# Shaping a nanobody against a DUF7344 protein

The target is a DUF7344 domain-containing protein from Haloarculaceae.

Target sequence: MSPASDGGSDTSLSREEMYSLLASRWRRYTLYCLFVYTTPVSLATVADTVAEFEHGVPAETIPDERLTVYMRLYHTHVPKLASAGVVDYDQSEDTLSPDTGLAQLEPYLRADALDDLDDHGSWPIER

Starting nanobody, numbered sequentially along the chain: QVQLVESGGGLVQAGGSLRLSCAASGYTFVIFAMGWFRQAPGKEREGVAAMKSKDDSTLYADSVKGRFTISRDKGKNTVYLQMDSLKPEDTATYYCAARTLPSGIGSWDHWGQGTQVTVSS

Folding the sequences together gives this model.
Amino acid sequence: MSPASDGGSDTSLSREEMYSLLASRWRRYTLYCLFVYTTPVSLATVADTVAEFEHGVPAETIPDERLTVYMRLYHTHVPKLASAGVVDYDQSEDTLSPDTGLAQLEPYLRADALDDLDDHGSWPIER
Amino acid sequence: QVQLVESGGGLVQAGGSLRLSCAASGYTFVIFAMGWFRQAPGKEREGVAAMKSKDDSTLYADSVKGRFTISRDKGKNTVYLQMDSLKPEDTATYYCAARTLPSGIGSWDHWGQGTQVTVSS
Repeated sequence: MSPASDGGSDTSLSREEMYSLLASRWRRYTLYCLFVYTTPVSLATVADTVAEFEHGVPAETIPDERLTVYMRLYHTHVPKLASAGVVDYDQSEDTLSPDTGLAQLEPYLRADALDDLDDHGSWPIER
Repeated sequence: QVQLVESGGGLVQAGGSLRLSCAASGYTFVIFAMGWFRQAPGKEREGVAAMKSKDDSTLYADSVKGRFTISRDKGKNTVYLQMDSLKPEDTATYYCAARTLPSGIGSWDHWGQGTQVTVSS
């Protein structure tokens, strides 16, 4: 006789959970990185990218802002995404990968991407 | 993982037309702009035309306005450059380029291998 022990996780997101996860601009930028970079991707690389999207300049020119982004990703946004089953955070390597819940968010991220990708200045046609 | 492949280049008489195509593949929803650049031998690469993904707004180099038209298909994965009233000075290697979500400011971060356009007099 074997008692059933169901410790299975349910990664299906409710509508309320999806809205909450997508409400933060920095969480959306983080998720876009998971489509563009080869994963696992370092949290440092993600923080660089998020800082560049947010501030419109290379991350190397804004080290304090980049550090602020990294700390917010590490302490707030990554834990929220990971607990929802959207990203897999490897603490020993400090890397992110997609988790199974990301697929549920993808249609909304596609719709938001064009609005989120506002031009960060004139887009030159020369050079 | 965005990849761009150009086609449609060739030899054409002055006054003629060509249509270049650029097919994008991979995670194309992260592309927020696509465009065409060209480089003639011994010259610097220059921008020709660009189109934003968000609203299809376009930008053209002064040297091609009224002669070249950038457009895209309904799936937004292929952009075209219709080149009319071609002149010998349009002779160049034409490159498709894209700007994507992780791109730096003012940077075109994905490029095709180029297609040759030769306009004879």

All structures and changes in binding here are predictions, not measurements.

## The CDR loops and the target's helices

The first candidate combines F29Q, K52W and P102Y. Binder F29 rests on target F35 and R110, K52 meets target D119 and W123, and P102 lies against target V36, Y37 and T49. Under these replacements, predicted binding is worse. No reliable pose emerges to show why, and the starting design remains the template, the best design so far.

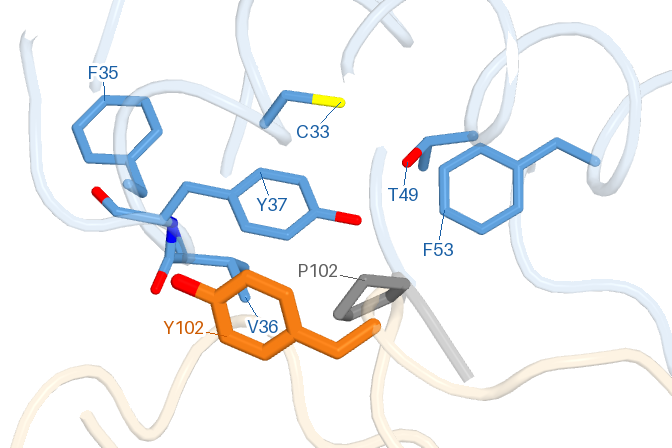
P102Y laid onto the earlier pose near target V36, Y37 and T49, with the old side chain gray, the new one orange and target residues blue. Each close-up shows one of several predicted models, with close polar atoms joined by dashes; the discussion ignores those that don't recur across predictions.

P102R alone replaces that same CDR3 proline. The variant's affinity is estimated to be far higher than the template's. Arginine keeps target V36 and Y37, while binder L101 takes over target T49 and binder F32 reaches target F53. Losing the rigid proline may let the loop settle more snugly. This becomes the template.

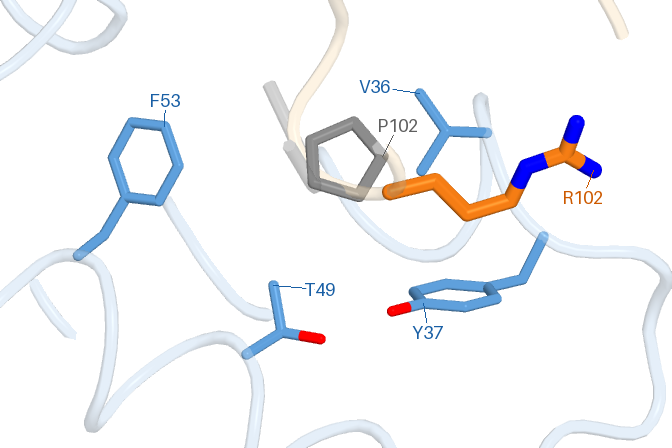
P102R with target V36, Y37, T49 and F53.

Next come K52S, K54Y and L101Y. Binder K52 touches target W123, K54 forms salt bridges with target D115 and D118, and L101 sits among target Y32, T49, F53 and L117. By the model's reckoning, this is a much weaker binder, with no dependable pose. Lost charge pairing or crowding at 101 could be responsible.

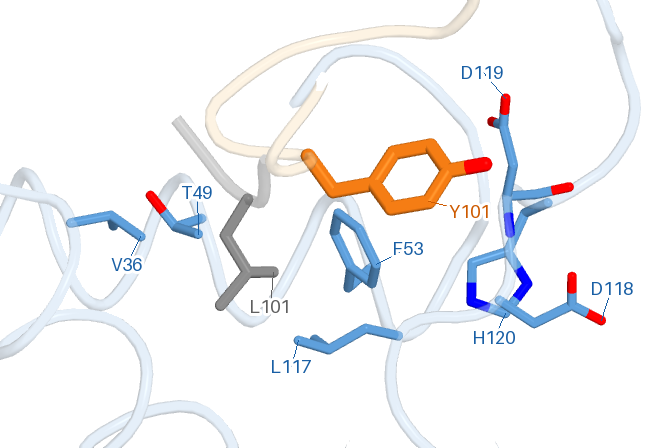
L101Y laid onto the earlier pose near target T49, F53 and L117.

## The target's tail and the patch around F35

A33Y, R99S and G106S face the target's tail. Binder A33 rests on target W123, R99 pairs with target D119, and G106 brushes the chain's end. Swap these in and the binder ends up far weaker in the prediction. The pose shifts: S106 hydrogen-bonds to the backbone of target S122, but Y33 only grazes the tail and the D119 salt bridge disappears. Tyrosine may be too large here, though its effect isn't isolated.

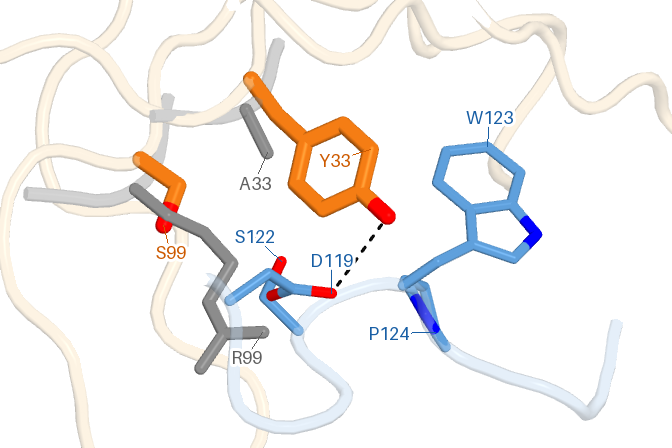
A33Y and R99S with target D119, S122, W123 and P124.

F29I changes a CDR1 ring lying against target Y32, F35, L109 and R110. Under F29I, modelled binding is much worse. Isoleucine keeps these partners except target Y32, which suggests the patch needs a broad, flat side chain and that being hydrophobic is not enough.

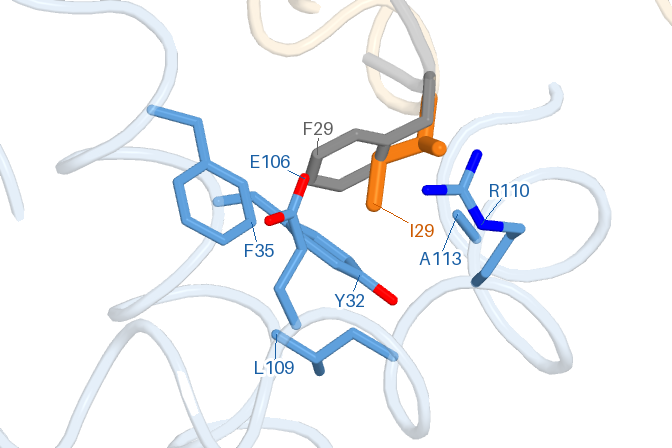
F29I with target Y32, F35, L109 and R110.

R99Y replaces the binder arginine paired with target D119. Affinity is estimated to be lower than the template's. Tyrosine only skims target W123, and CDR1 trades some packing on target F35, V36 and F53 for contacts with E106, R110 and A113. The lost salt bridge probably helps position the binder.

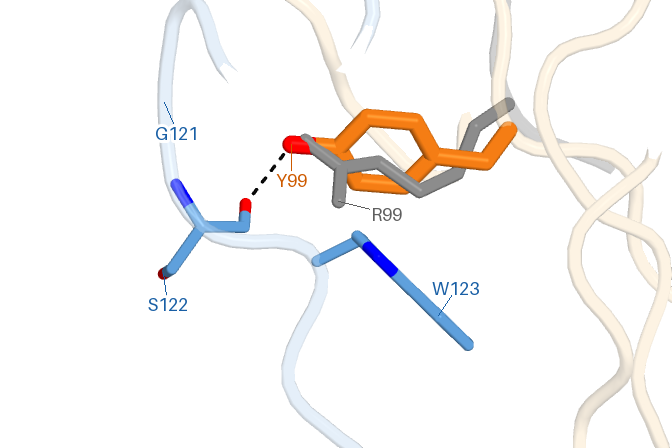
R99Y near target S122 and W123, with the old binder laid onto the new pose.

L59D alters a CDR2 leucine resting on target W123 and I125. The model rates it about as good a binder as the template, which stays. Aspartate keeps both partners and hydrogen-bonds to W123, perhaps offsetting the tail contacts that binder F37 and A50 lose.

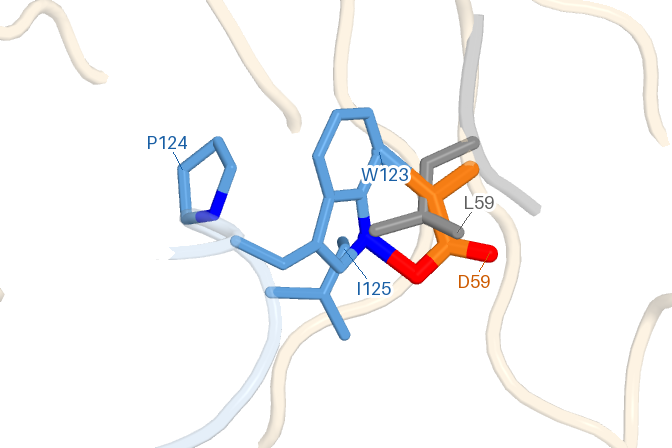
L59D with target W123, P124 and I125.

## The pocket near target F53 and its surroundings

Another candidate joins T58N, L101F and R102F. Binder T58 grazes target W123, L101 occupies the pocket of target Y32, T49, F53 and L117, and R102 lies on target V36 and Y37. With these swapped in, the binder is expected to be far weaker. N58 changes little and both rings add contacts, including target C33, but binder I105 leaves target G56 and V57. The added bulk may distort CDR3.

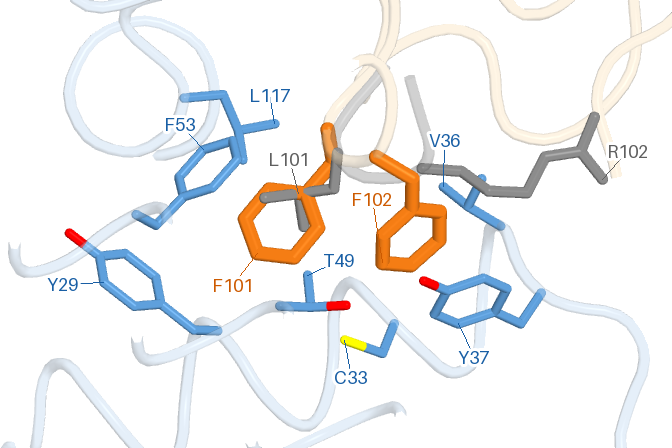
L101F and R102F with target Y29, C33, V36, Y37, T49 and F53.

F29E puts an acid in place of the ring on target Y32, F35, L109 and R110. Under F29E, computed binding is much worse, and no convincing pose forms. Target R110 offers an opposite charge, but that apparently cannot make up for the ring's packing.

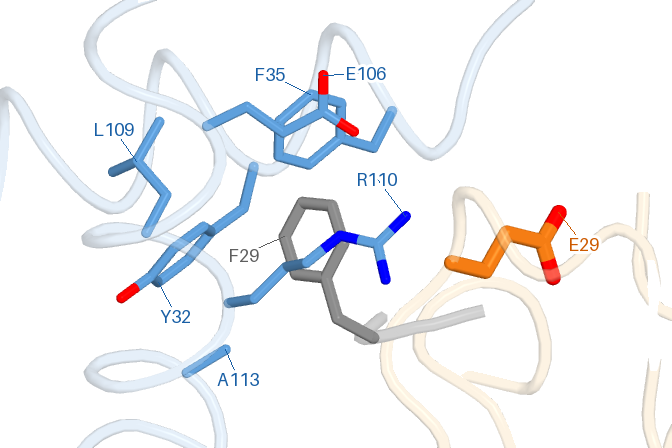
F29E with target Y32, F35, L109 and R110.

S57D changes a CDR2 serine that just brushes target W123. Estimated affinity is close to that of the template, which is kept. Aspartate makes equally little contact, so this position probably sits outside the working interface.

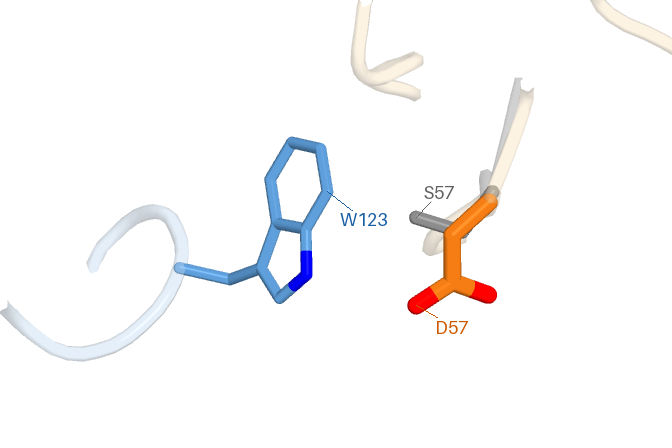
S57D beside target W123.

L101I reshapes the leucine held by target Y32, T49, F53 and L117. By the model's reckoning, the variant is a stronger binder. Isoleucine keeps those contacts and adds target Y29 and C33. Branching closer to the backbone seems to fit the pocket better without extra bulk. L101I joins P102R in the template.

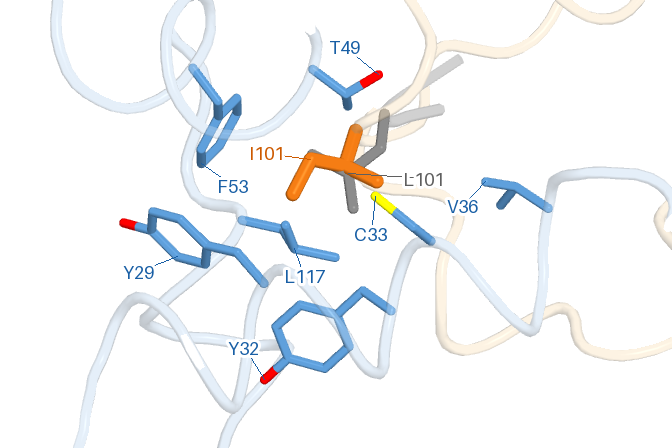
L101I with target Y29, Y32, C33, T49, F53 and L117.

Y27G, L59F and R102S arrive together. Binder Y27 lies on target F35 and E106, and L59 on target W123. R102 covers target V36 and Y37 and now hydrogen-bonds to V36's backbone. Swap them in and the predicted result is a far weaker binder. F59 keeps W123, but G27 makes no lasting contact and S102 hardly reaches V36, so the two shortened side chains are the likelier causes.

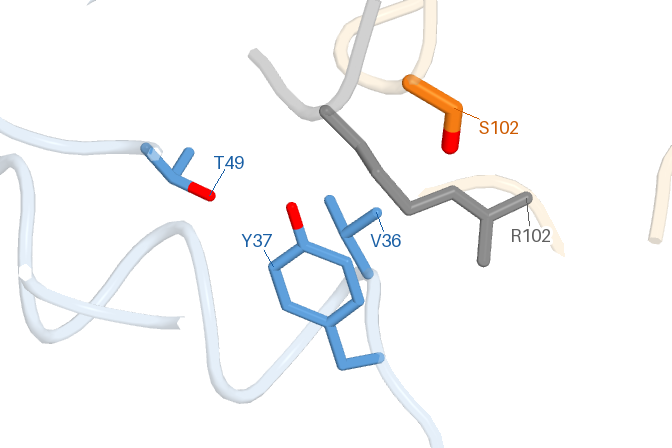
R102S with target V36, Y37 and T49.

F32M replaces the CDR1 ring touching target F53, L117 and D119. Under F32M, binding is predicted to be worse. Methionine keeps L117 but moves toward target A113 and L114, while binder Y27 and V30 lose target F35. In this setting, the flexible chain may let CDR1 slip.

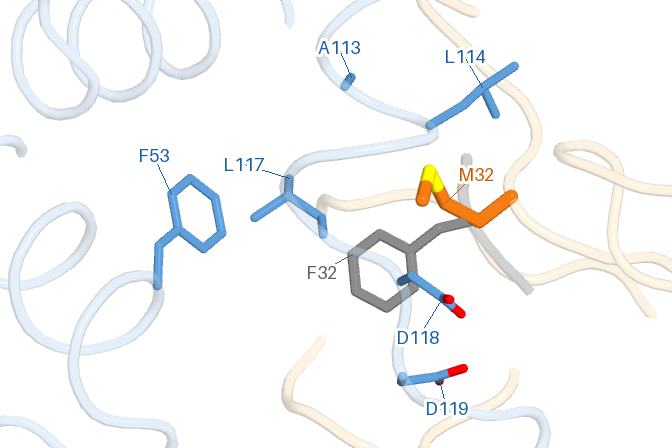
F32M with target F53, A113, L114, L117 and D119.

F32Y, I101H and R102N change the ring on target F53, the isoleucine in the pocket and the arginine on target V36 and Y37. Affinity is estimated to be far below the template's, and no trustworthy pose appears. Polar groups may suit this largely hydrophobic surface poorly, though no single replacement can be blamed.

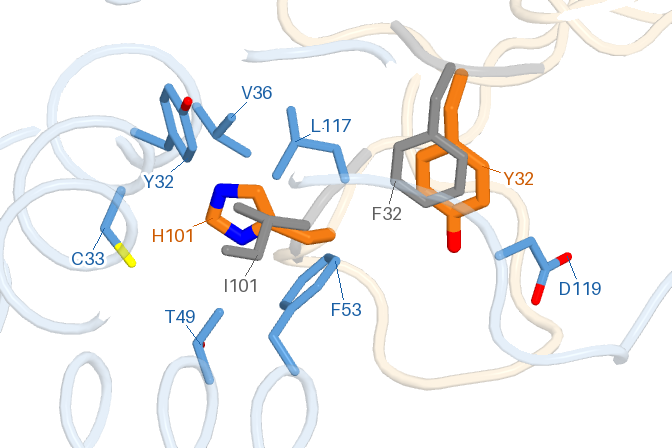
I101H and F32Y with target Y32, C33, T49, F53 and L117.

I101V trims the side chain that reaches target Y29 and C33 in the pocket. The model reckons this a weaker binder. Valine gains target V36 but loses Y29, and binder R102 loses its hydrogen bond to V36's backbone. Valine is probably too short to fill the space.

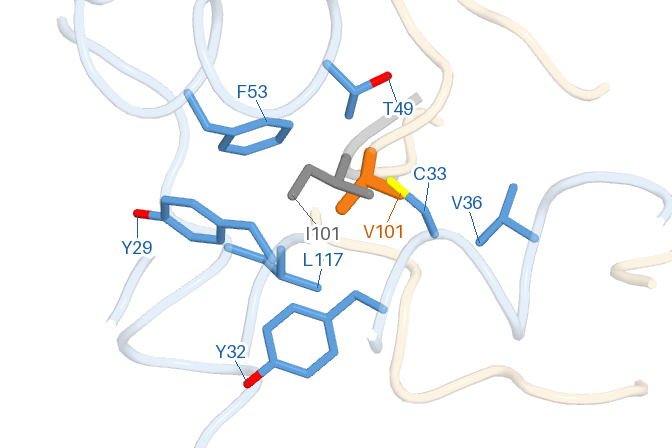
I101V with target Y29, Y32, C33, V36, T49 and F53.

## The target's acidic residues

Y27R replaces the binder tyrosine on target F35 and E106. Swap it in and the binder is predicted to bind much like the template, which stays. Arginine keeps both contacts and forms a salt bridge with E106, but binder K52 loses its bridge to target D118. The gain and loss may cancel.

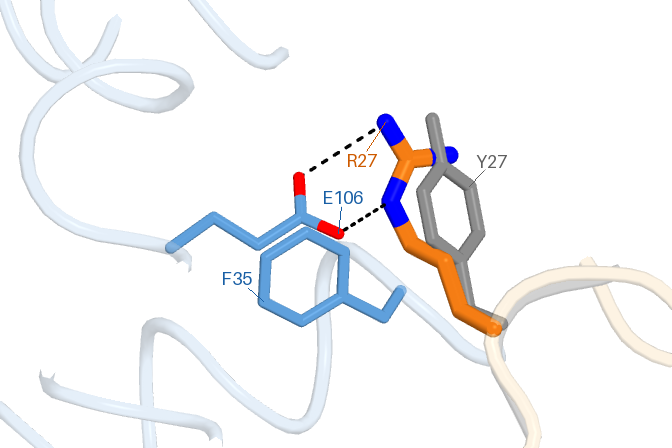
Y27R with target F35 and E106.

The next candidate combines F32M, K52R and G106N. Binder F32 touches target F53, L117 and D119, K52 pairs with target D118 and touches D119, and G106 grazes target P124. Under these replacements, modelled binding is better. This time methionine keeps all the ring's partners. R52 holds D118 and rests on target W123, while N106 only brushes the tail. Since F32M alone fared worse, the gain probably depends on one or both companions. All three are carried forward.

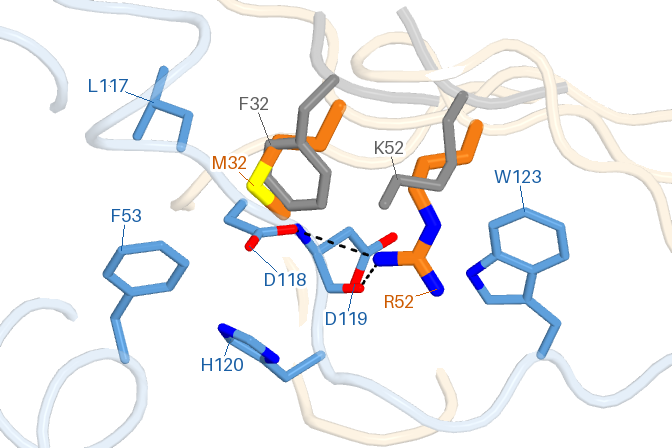
F32M and K52R with target F53, L117, D118, D119 and W123.

## The whole interface

The best design carries F32M, K52R, L101I, R102 in place of P102, and G106N. It has a confidently modelled interface and is predicted to bind far better than the starting nanobody.

Final sequence: QVQLVESGGGLVQAGGSLRLSCAASGYTFVIMAMGWFRQAPGKEREGVAAMRSKDDSTLYADSVKGRFTISRDKGKNTVYLQMDSLKPEDTATYYCAARTIRSGINSWDHWGQGTQVTVSS

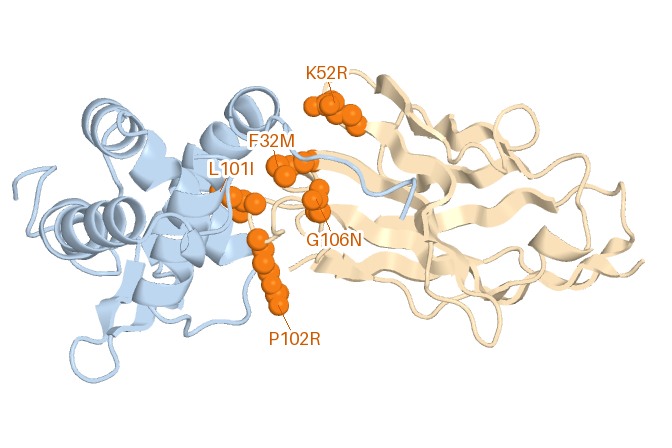
The final complex, with the target pale blue, the binder pale orange and side chains that differ from the start as orange spheres.

The predictions favor a hydrophobic core built on binder positions 29 and 101. Position 29 wants phenylalanine against target Y32, F35, L109 and R110. Position 101 prefers isoleucine to leucine or valine in the pocket reaching target Y29, C33 and F53. Next door, arginine at 102 covers target V36 and Y37 and hydrogen-bonds to the backbone. Binder position 32 needs a large hydrophobic side chain on target F53 and L117, with methionine favored only alongside K52R and G106N.

The predictions also favor positive charges at binder 52, 54 and 99, facing target D115, D118 and D119. Binder 57 and 59 tolerate aspartate, and 27 tolerates arginine. They argue against shrinking or charging position 29, shortening 101 or giving up the salt bridge at 99. Aromatic or polar side chains at 101 also look risky, although they were only tried in combinations.